# Mutating a minibinder against a DUF2023 domain-containing protein

A lone tyrosine stands out among the arginines and isoleucines at this site on a bacterial DUF2023 domain-containing protein. The site combines a helical surface with a loop near the N-terminus, and the design set against it is a 66-residue minibinder.

Target sequence: MATERIIPGEIRIFLNHIYEFKKGVRNMVLYTMSREHEEFAIRRLKNQKISYMIQEVGTNKINLFFGKPECMEAMRHIIIRPLNQLSAEEDFILGAMLGYDLCQQCKRYCNKKEGIKIAV

Starting binder sequence: SILMDNVMSYMSKVFPGYIFSYREKGDNYILAAETKDGKYKASGELPKTEDEDYLKFMYDDVVDLI

In silico complex, binder last:
Amino acid sequence: MATERIIPGEIRIFLNHIYEFKKGVRNMVLYTMSREHEEFAIRRLKNQKISYMIQEVGTNKINLFFGKPECMEAMRHIIIRPLNQLSAEEDFILGAMLGYDLCQQCKRYCNKKEGIKIAV
Amino acid sequence: SILMDNVMSYMSKVFPGYIFSYREKGDNYILAAETKDGKYKASGELPKTEDEDYLKFMYDDVVDLI
């Protein structure tokens, strides 16, 4: 009786991110995935000699950062807190490093600074 | 296609204990590998592409799943 294993959708997305990184499309990737795939992801990144960091999100998910060593070194100073607790400046740096749309990041930044004033 | 024949030929040389195949499903490929004894199979679905290196990359991960 033959058994068939199918690449889970989260793993396929993860592998696509690695491919895009290796092609130079991205210098750093942030991918949130189920913790059940953590061991596979780490083994794959180590085999490919890609720098990475893992941030636990609750009990069931991880934030997986991987990319060029320079990007990981910079991120070590920022992701010492949960992503929803970053300052407006830290959040902007993260978005810029992930290659998000600059105008959208600027709008997001300004909204966060206004929200801080409102709370006072 | 000639591209897919080349990819599978390459993979068969690198992994001689495996049989490689693919099928089309709409705009996607389903890449599959199985051991020659037929006991183990794995597959993965991805959008159709002309990127030979990406296809080889994905076949490598299909084999690793076995």

All structures and binding effects here are computed predictions, and none comes from an experiment. Each variant makes one mutation in the working design, meaning the best binder so far, and is compared with it. Mutations always refer to the binder.

## M58R

Problem: What happens when arginine replaces methionine in the binder's helix 2?

Solution: M58R is predicted to be deleterious. Neither the starting design nor this variant can be placed reliably on the target, so contacts cannot explain the result. M58 stays.

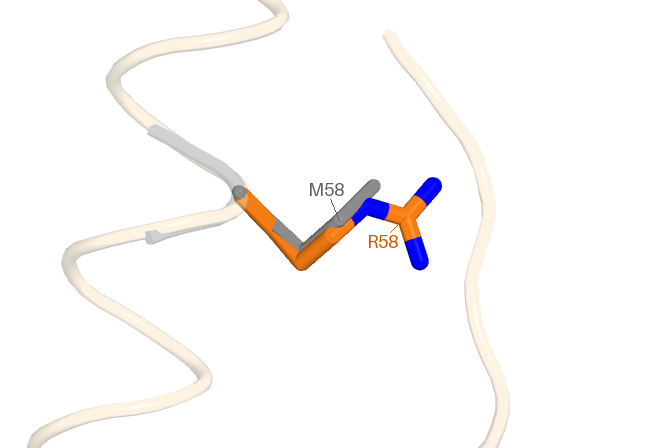
M58R with the old binder laid onto the new pose, the old side chain gray and the new one orange; target residues, blue in other close-ups, are too distant to appear. Here and below, any dashes link polar atoms that lie close in one sampled model; the text follows the consensus of the predictions, so the two can differ.

## K41H

Problem: How does histidine fare in place of lysine on strand 3?

Solution: Predicted affinity decreases with K41H. A long, positive side chain becomes a shorter, mostly neutral ring, but the binder's placement is uncertain before and after, so no particular interaction can be blamed. The working design is unchanged.

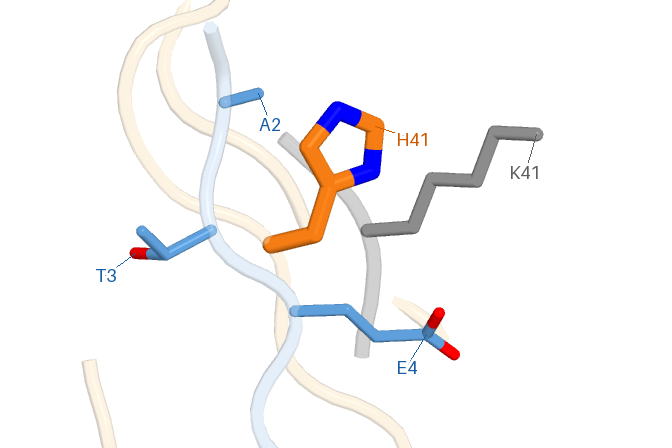
K41H beside target A2, T3 and E4.

## K41E

Problem: What does reversing the charge at position 41 do?

Solution: K41E also lowers predicted affinity. There is still no dependable binding geometry from which to read a cause, and the lysine is retained.

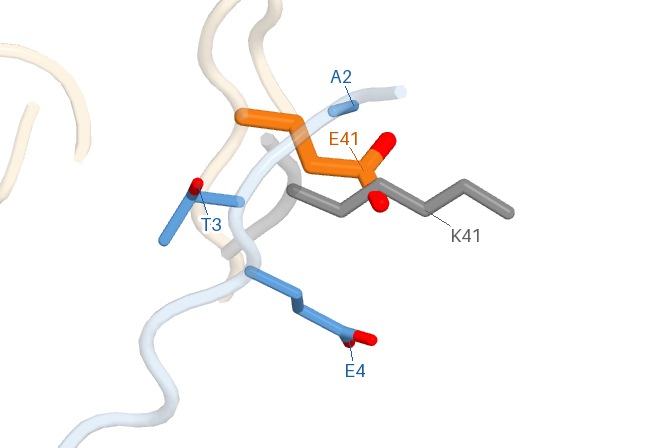
K41E with target A2, T3 and E4.

## L65Y

Problem: What follows when leucine becomes tyrosine at the end of helix 2?

Solution: Predicted affinity increases greatly with L65Y. With leucine the binder has no reliable placement, whereas with tyrosine it takes up a defined one. Y65 nestles against target R5, I7, P8, I11 and F40, and its backbone hydrogen-bonds to target R5.

This largely nonpolar patch lies where the target's N-terminal loop meets its helices. A broad aromatic ring probably fills it better than leucine does and so anchors the binder. L65Y is carried forward.

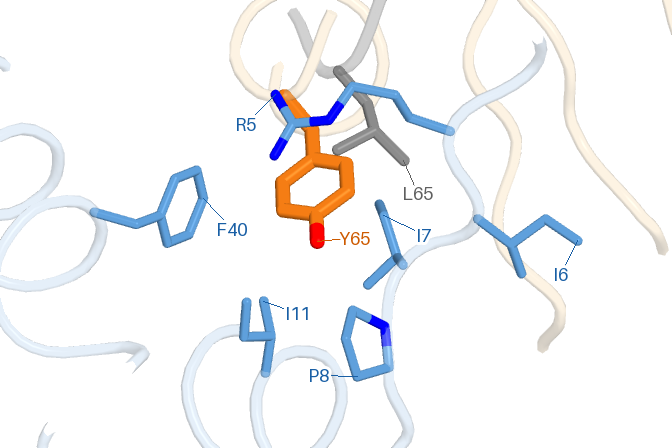
L65Y among target R5, I6, I7, P8, I11 and F40.

## K41T

Problem: With Y65 in place, how does threonine do at position 41?

Solution: K41T is predicted to be strongly deleterious. K41 lies against target E4 and pairs its backbone with that of target R5. T41 keeps these contacts, and both it and binder K39 gain backbone pairing with target T3. However, binder S43 loses its hydrogen bond to target E4.

Histidine, glutamate and threonine all fall short of lysine, which suggests that a long, positive side chain suits the neighborhood of the target's acidic E4. K41 stays.

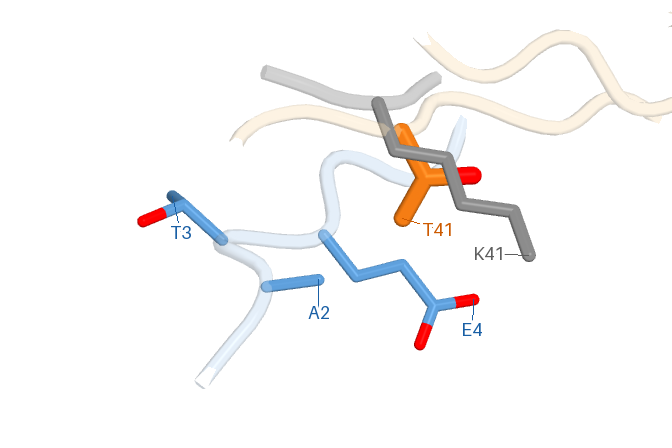
K41T next to target A2, T3 and E4.

## I66D

Problem: What is the effect of ending the binder with aspartate instead of isoleucine?

Solution: Predicted affinity decreases sharply with I66D. In the terminal loop, I66 only grazes target R5, and D66 merely brushes target R5 and R43 without forming a salt bridge. Elsewhere, binder Y40 gains contact with target R5, and binder L46 and M58 with target R12, while binder D60 loses its salt bridge to target R44.

These scattered changes suggest a shift of the interface in which the lost ion pair may outweigh the added packing. The mutation is dropped.

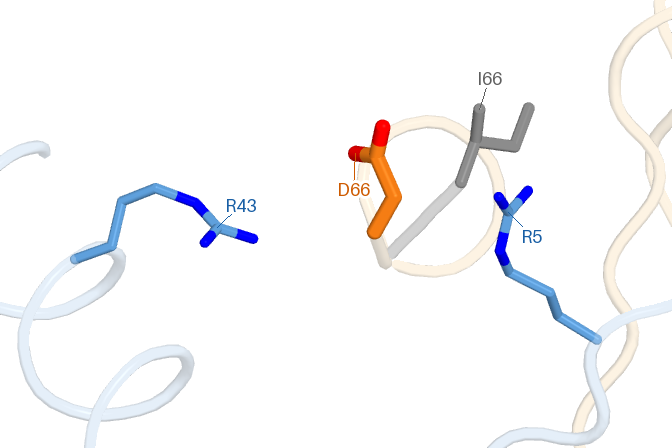
I66D near target R5 and R43.

## S43T

Problem: How does strand 3 respond when serine gains a methyl group?

Solution: S43T brings a large decrease in predicted affinity. S43 hydrogen-bonds to target E4 and pairs with the backbone of target R5 and I7, whereas T43 keeps only the backbone pairing. Binder K39 and K41 gain backbone bonds to target T3, and binder A42 loses contact with target R5.

As with K41T, new pairing with target T3 accompanies a lost bond to target E4. That trade may be costly in this working design, which keeps S43.

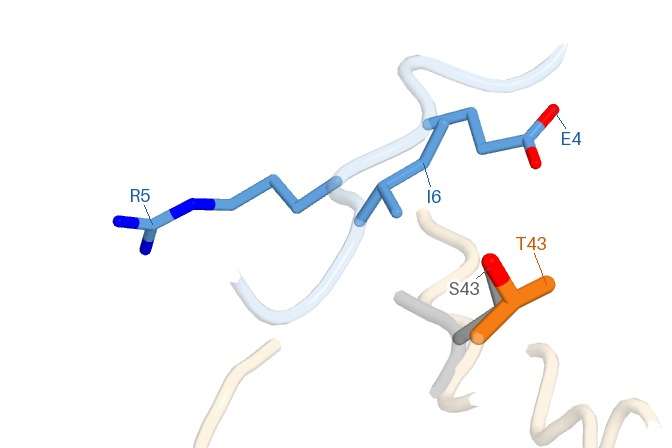
S43T alongside target E4, R5 and I6.

## I66T

Problem: What does an uncharged polar residue do at the C-terminus?

Solution: I66T is predicted to be neutral. The isoleucine's faint contact with target R5 gives way to a hydrogen bond from the threonine backbone to the same residue. Since threonine is tolerated, the aspartate penalty probably reflects its charge or shape more than the loss of a hydrophobic side chain. I66 remains.

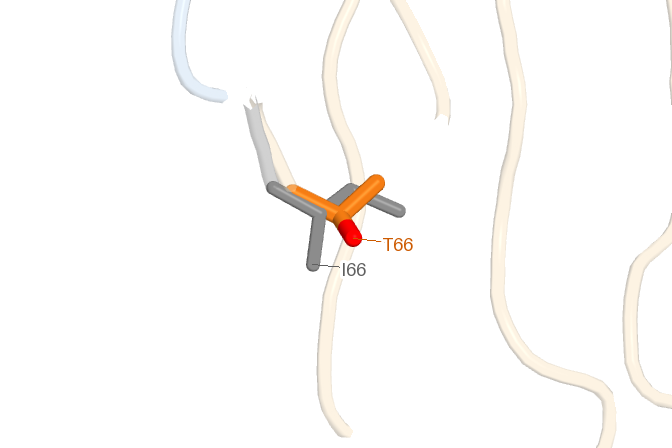
I66T, with no target residue close enough to be drawn.

## G44I

Problem: What happens when a glycine in strand 3 becomes isoleucine?

Solution: G44I is predicted to be strongly beneficial. Glycine hardly reaches target I7, whereas I44 rests against both I7 and R12 of the target. The backbone of binder I66 also gains a hydrogen bond to target R5.

The new side chain probably fills space between the target's isoleucine and the hydrocarbon stem of its arginine. Isoleucine also favors strand geometry far more than glycine does, which may steady the pairing with the target's loop. G44I joins L65Y in the working design.

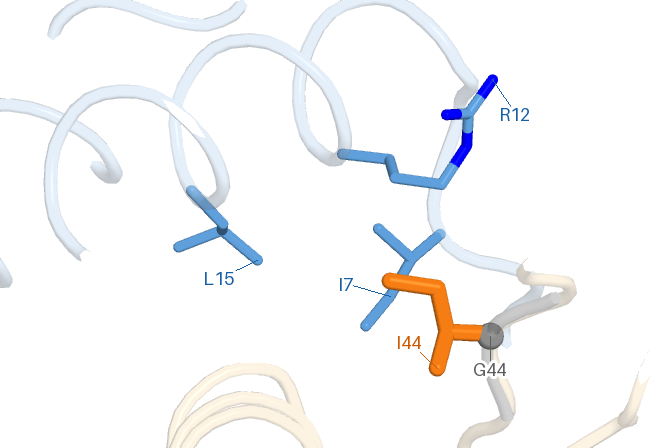
G44I with target I7, R12 and L15.

## D53N

Problem: What comes of removing a negative charge early in helix 2?

Solution: Predicted affinity is essentially unchanged by D53N. D53 forms a salt bridge with target K23, while N53 lacks it and only skims target Y19. The bridge apparently contributes little, as is common for ion pairs that compete with water. D53 is kept.

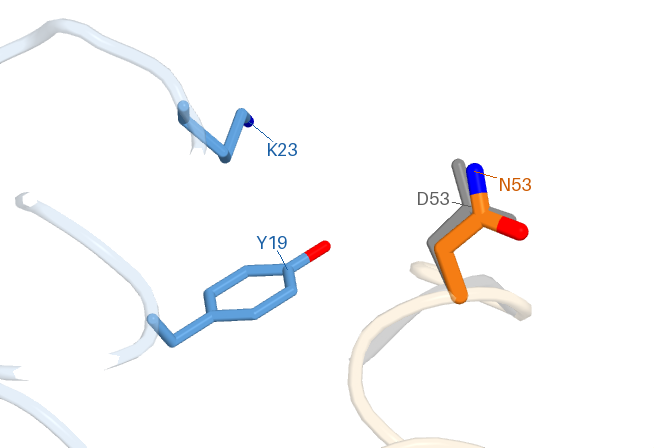
D53N near target Y19 and K23.

## D61S

Problem: How does serine compare with aspartate farther along helix 2?

Solution: Predicted affinity increases with D61S. D61 contacts target L15 and forms a salt bridge with target R44. S61 sits against both and hydrogen-bonds to that arginine. In addition, binder K41 gains a salt bridge with target E4, and binder D64 a hydrogen bond to target N47.

A small, neutral hydroxyl may be easier to accommodate than a charge beside the target's nonpolar L15, while still giving the arginine a polar partner. D61S enters the working design alongside G44I and L65Y.

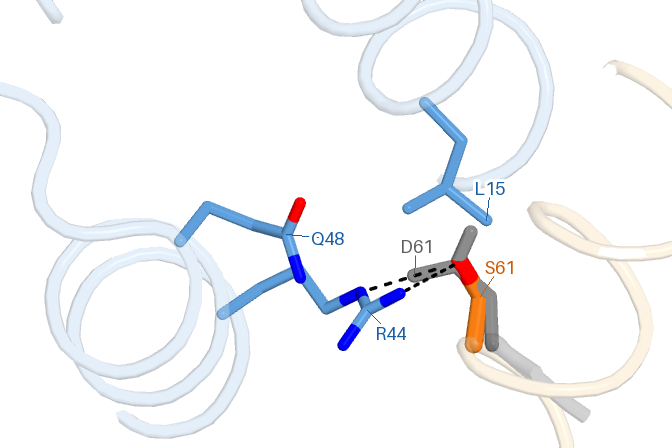
D61S with target L15, R44 and Q48.

## D53N with S61 present

Problem: How does asparagine at position 53 fare in the updated working design?

Solution: D53N is again predicted to be neutral. Here D53 leans on target Y19, and N53 makes only marginal contact with that ring. Similar outcomes in both backgrounds suggest that this position does not need its charge. The working design stays as it is.

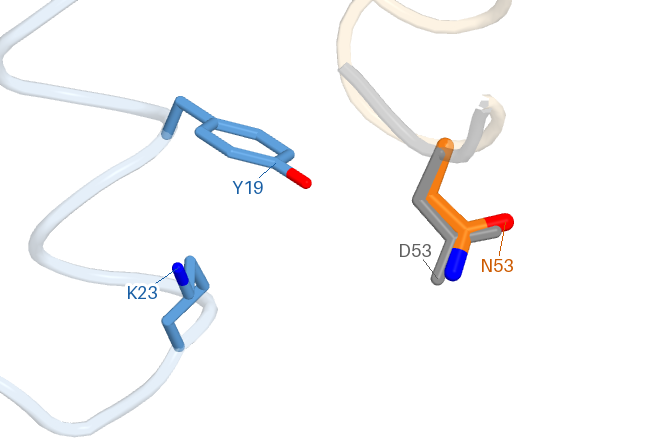
D53N beside target Y19 and K23.

## I44V

Problem: What does trimming one carbon from position 44 do?

Solution: Predicted affinity holds steady with I44V. Valine meets target I7 and R12 just as isoleucine does, although binder V62 loses contact with target I7. The smaller branched side chain seems sufficient to cover this patch. With no clear gain, I44 stays.

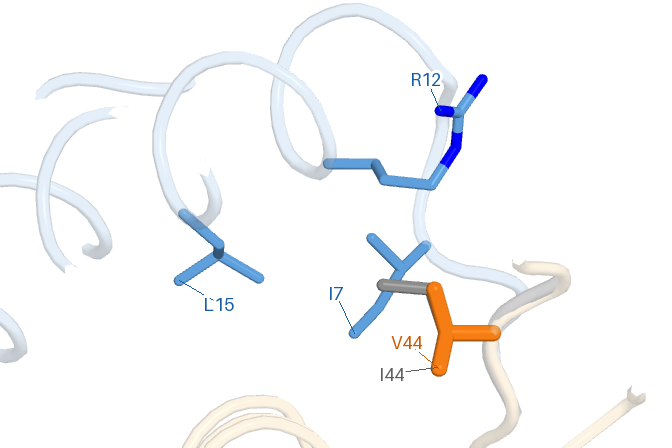
I44V facing target I7, R12 and L15.

## S43T with I44 and S61 present

Problem: How does threonine at position 43 behave now that G44I and D61S are in place?

Solution: This time S43T is predicted to be neutral. Threonine keeps the backbone pairing with target R5 and I7 but gives up serine's hydrogen bond and packing with target E4. Binder K39 and K41 again pair with target T3. Binder K41 loses its salt bridge to target E4, and binder A42 its contact with target R5.

These changes resemble those that accompany the earlier large penalty, so contacts alone do not explain the difference. Perhaps the interface is now supported well enough elsewhere to absorb them. S43 is retained.

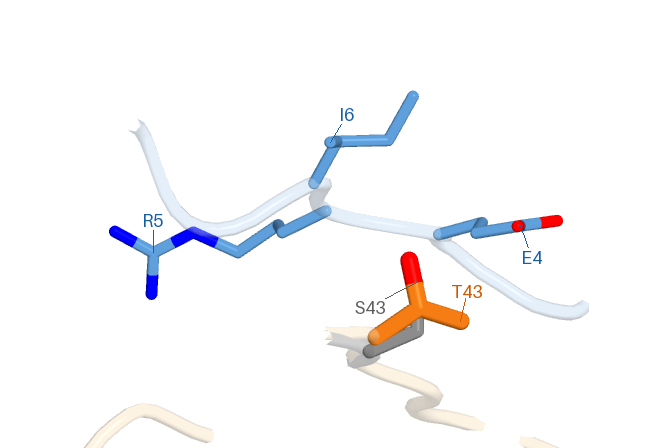
S43T with target E4, R5 and I6.

## Y65F

Problem: What happens when the ring at position 65 loses its hydroxyl?

Solution: Y65F leaves predicted affinity about the same. Phenylalanine preserves tyrosine's backbone hydrogen bond to target R5 and its packing against target R5, I7, I11 and F40, and it also touches target P8. The advantage over leucine therefore seems to come from the aromatic ring. Y65 stays in the working design.

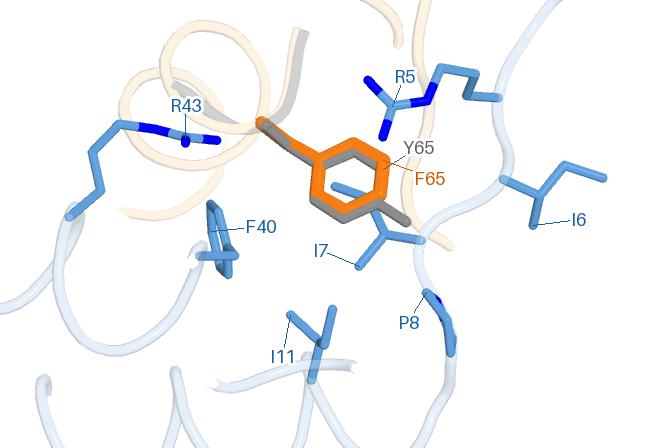
Y65F among target R5, I6, I7, P8, I11, F40 and R43.

## L46V

Problem: How does a shorter hydrophobic residue do farther along strand 3?

Solution: L46V has no clear effect on predicted affinity. L46 only brushes target R12, and V46 makes no lasting contact with the target, while binder M58 gains contact with target N16. Position 46 appears peripheral to the interface, and leucine is kept.

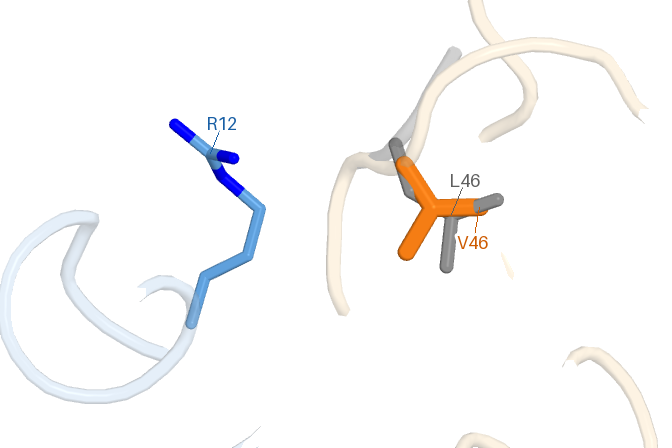
L46V near target R12.

## I44L

Problem: What does moving the side-chain branch at position 44 do?

Solution: The predicted effect of I44L is neutral. Leucine retains the contacts with target I7 and R12, though binder D53 loses its packing against target Y19. Isoleucine, valine and leucine perform alike, so nonpolar bulk probably matters more here than branching next to the backbone. I44 remains.

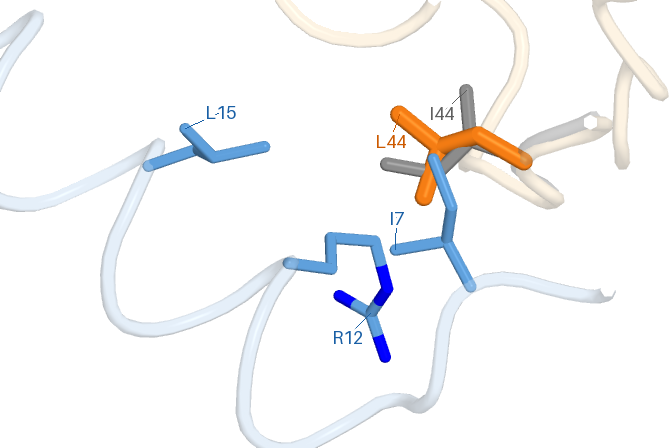
I44L beside target I7, R12 and L15.

## S61W

Problem: What follows when serine gives way to tryptophan in helix 2?

Solution: Predicted affinity decreases with S61W. Tryptophan still contacts target L15 and R44 and extends to target Q48, but it lacks serine's hydrogen bond to the arginine. Binder M58 gains contact with target N16. Meanwhile, the salt bridges from binder D60 to target R44 and from binder K41 to target E4 disappear, as does the contact of binder V62 with target I7.

The bulky ring probably nudges the helix out of its preferred position. Serine outperforms both aspartate and tryptophan, pointing to a preference for a small, uncharged residue, and it stays.

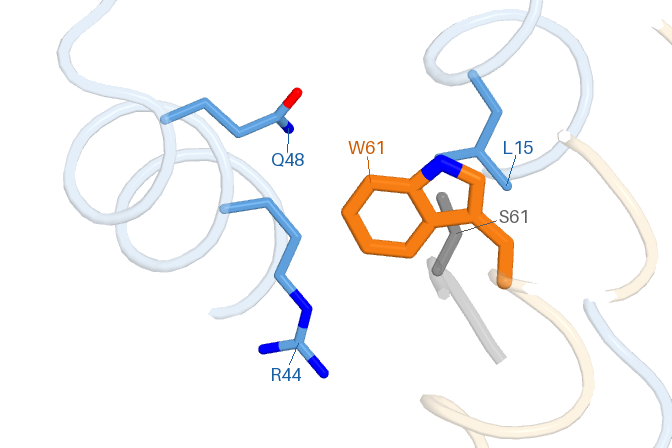
S61W with target L15, R44 and Q48.

## K39S

Problem: How does serine compare with lysine in the loop before strand 3?

Solution: K39S is predicted to make little difference. Either residue has only glancing contact with target A2. Binder S61 loses its packing against target R44, with no evident cost. The side chain at position 39 seems to contribute little, and the mutation is not adopted.

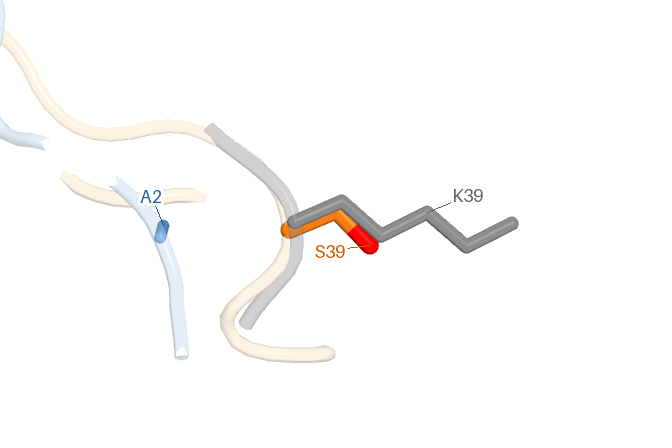
K39S near target A2.

## The resulting design

The best design overall carries G44I, D61S and L65Y. Its predicted affinity is far higher than that of the start, and its interface is modelled with confidence.

Final binder sequence: SILMDNVMSYMSKVFPGYIFSYREKGDNYILAAETKDGKYKASIELPKTEDEDYLKFMYDSVVDYI

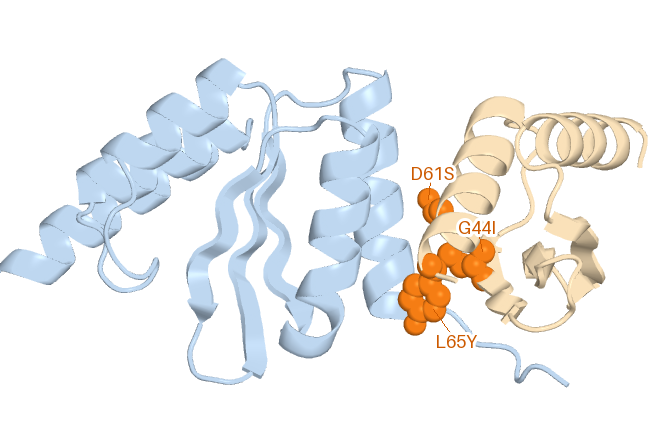
The whole final complex, with the target pale blue, the binder pale orange and the side chains that differ from the start shown as orange spheres.

## What this target wants from a binder

The predictions favor a binder that lays a strand along the target's N-terminal loop and a helix across its helical surface. On the strand, binder K41 and S43 provide backbone pairing with target R5 and I7, and their side chains join binder R23 in engaging target E4. Lysine is preferred at position 41, and serine is the safer choice at 43. Position 44 calls for an aliphatic side chain against target I7 and R12, whether isoleucine, valine or leucine.

On the helix, the predictions favor tyrosine or phenylalanine at position 65, against the patch around target I7, I11 and F40. They also favor a small, neutral hydrogen-bonding residue at 61, beside target L15 and R44. Nearby, binder D60 forms a salt bridge with target R44, and binder D64 with target R43 and R44. Binder D51, Y54 and F57 gather around the site's lone tyrosine, target Y19. These last two groups are never mutated, so their individual importance is untested.

The predictions argue against glycine at binder position 44, leucine at 65, aspartate or tryptophan at 61, aspartate at 66, and histidine, glutamate or threonine at 41. Arginine at 58 is also disfavored, though it is tried only in the starting design. Although the site is rich in arginine, an acidic residue nearby does not automatically raise predicted affinity: the largest computed gains come from fitting side chains to the nonpolar surface around target I7.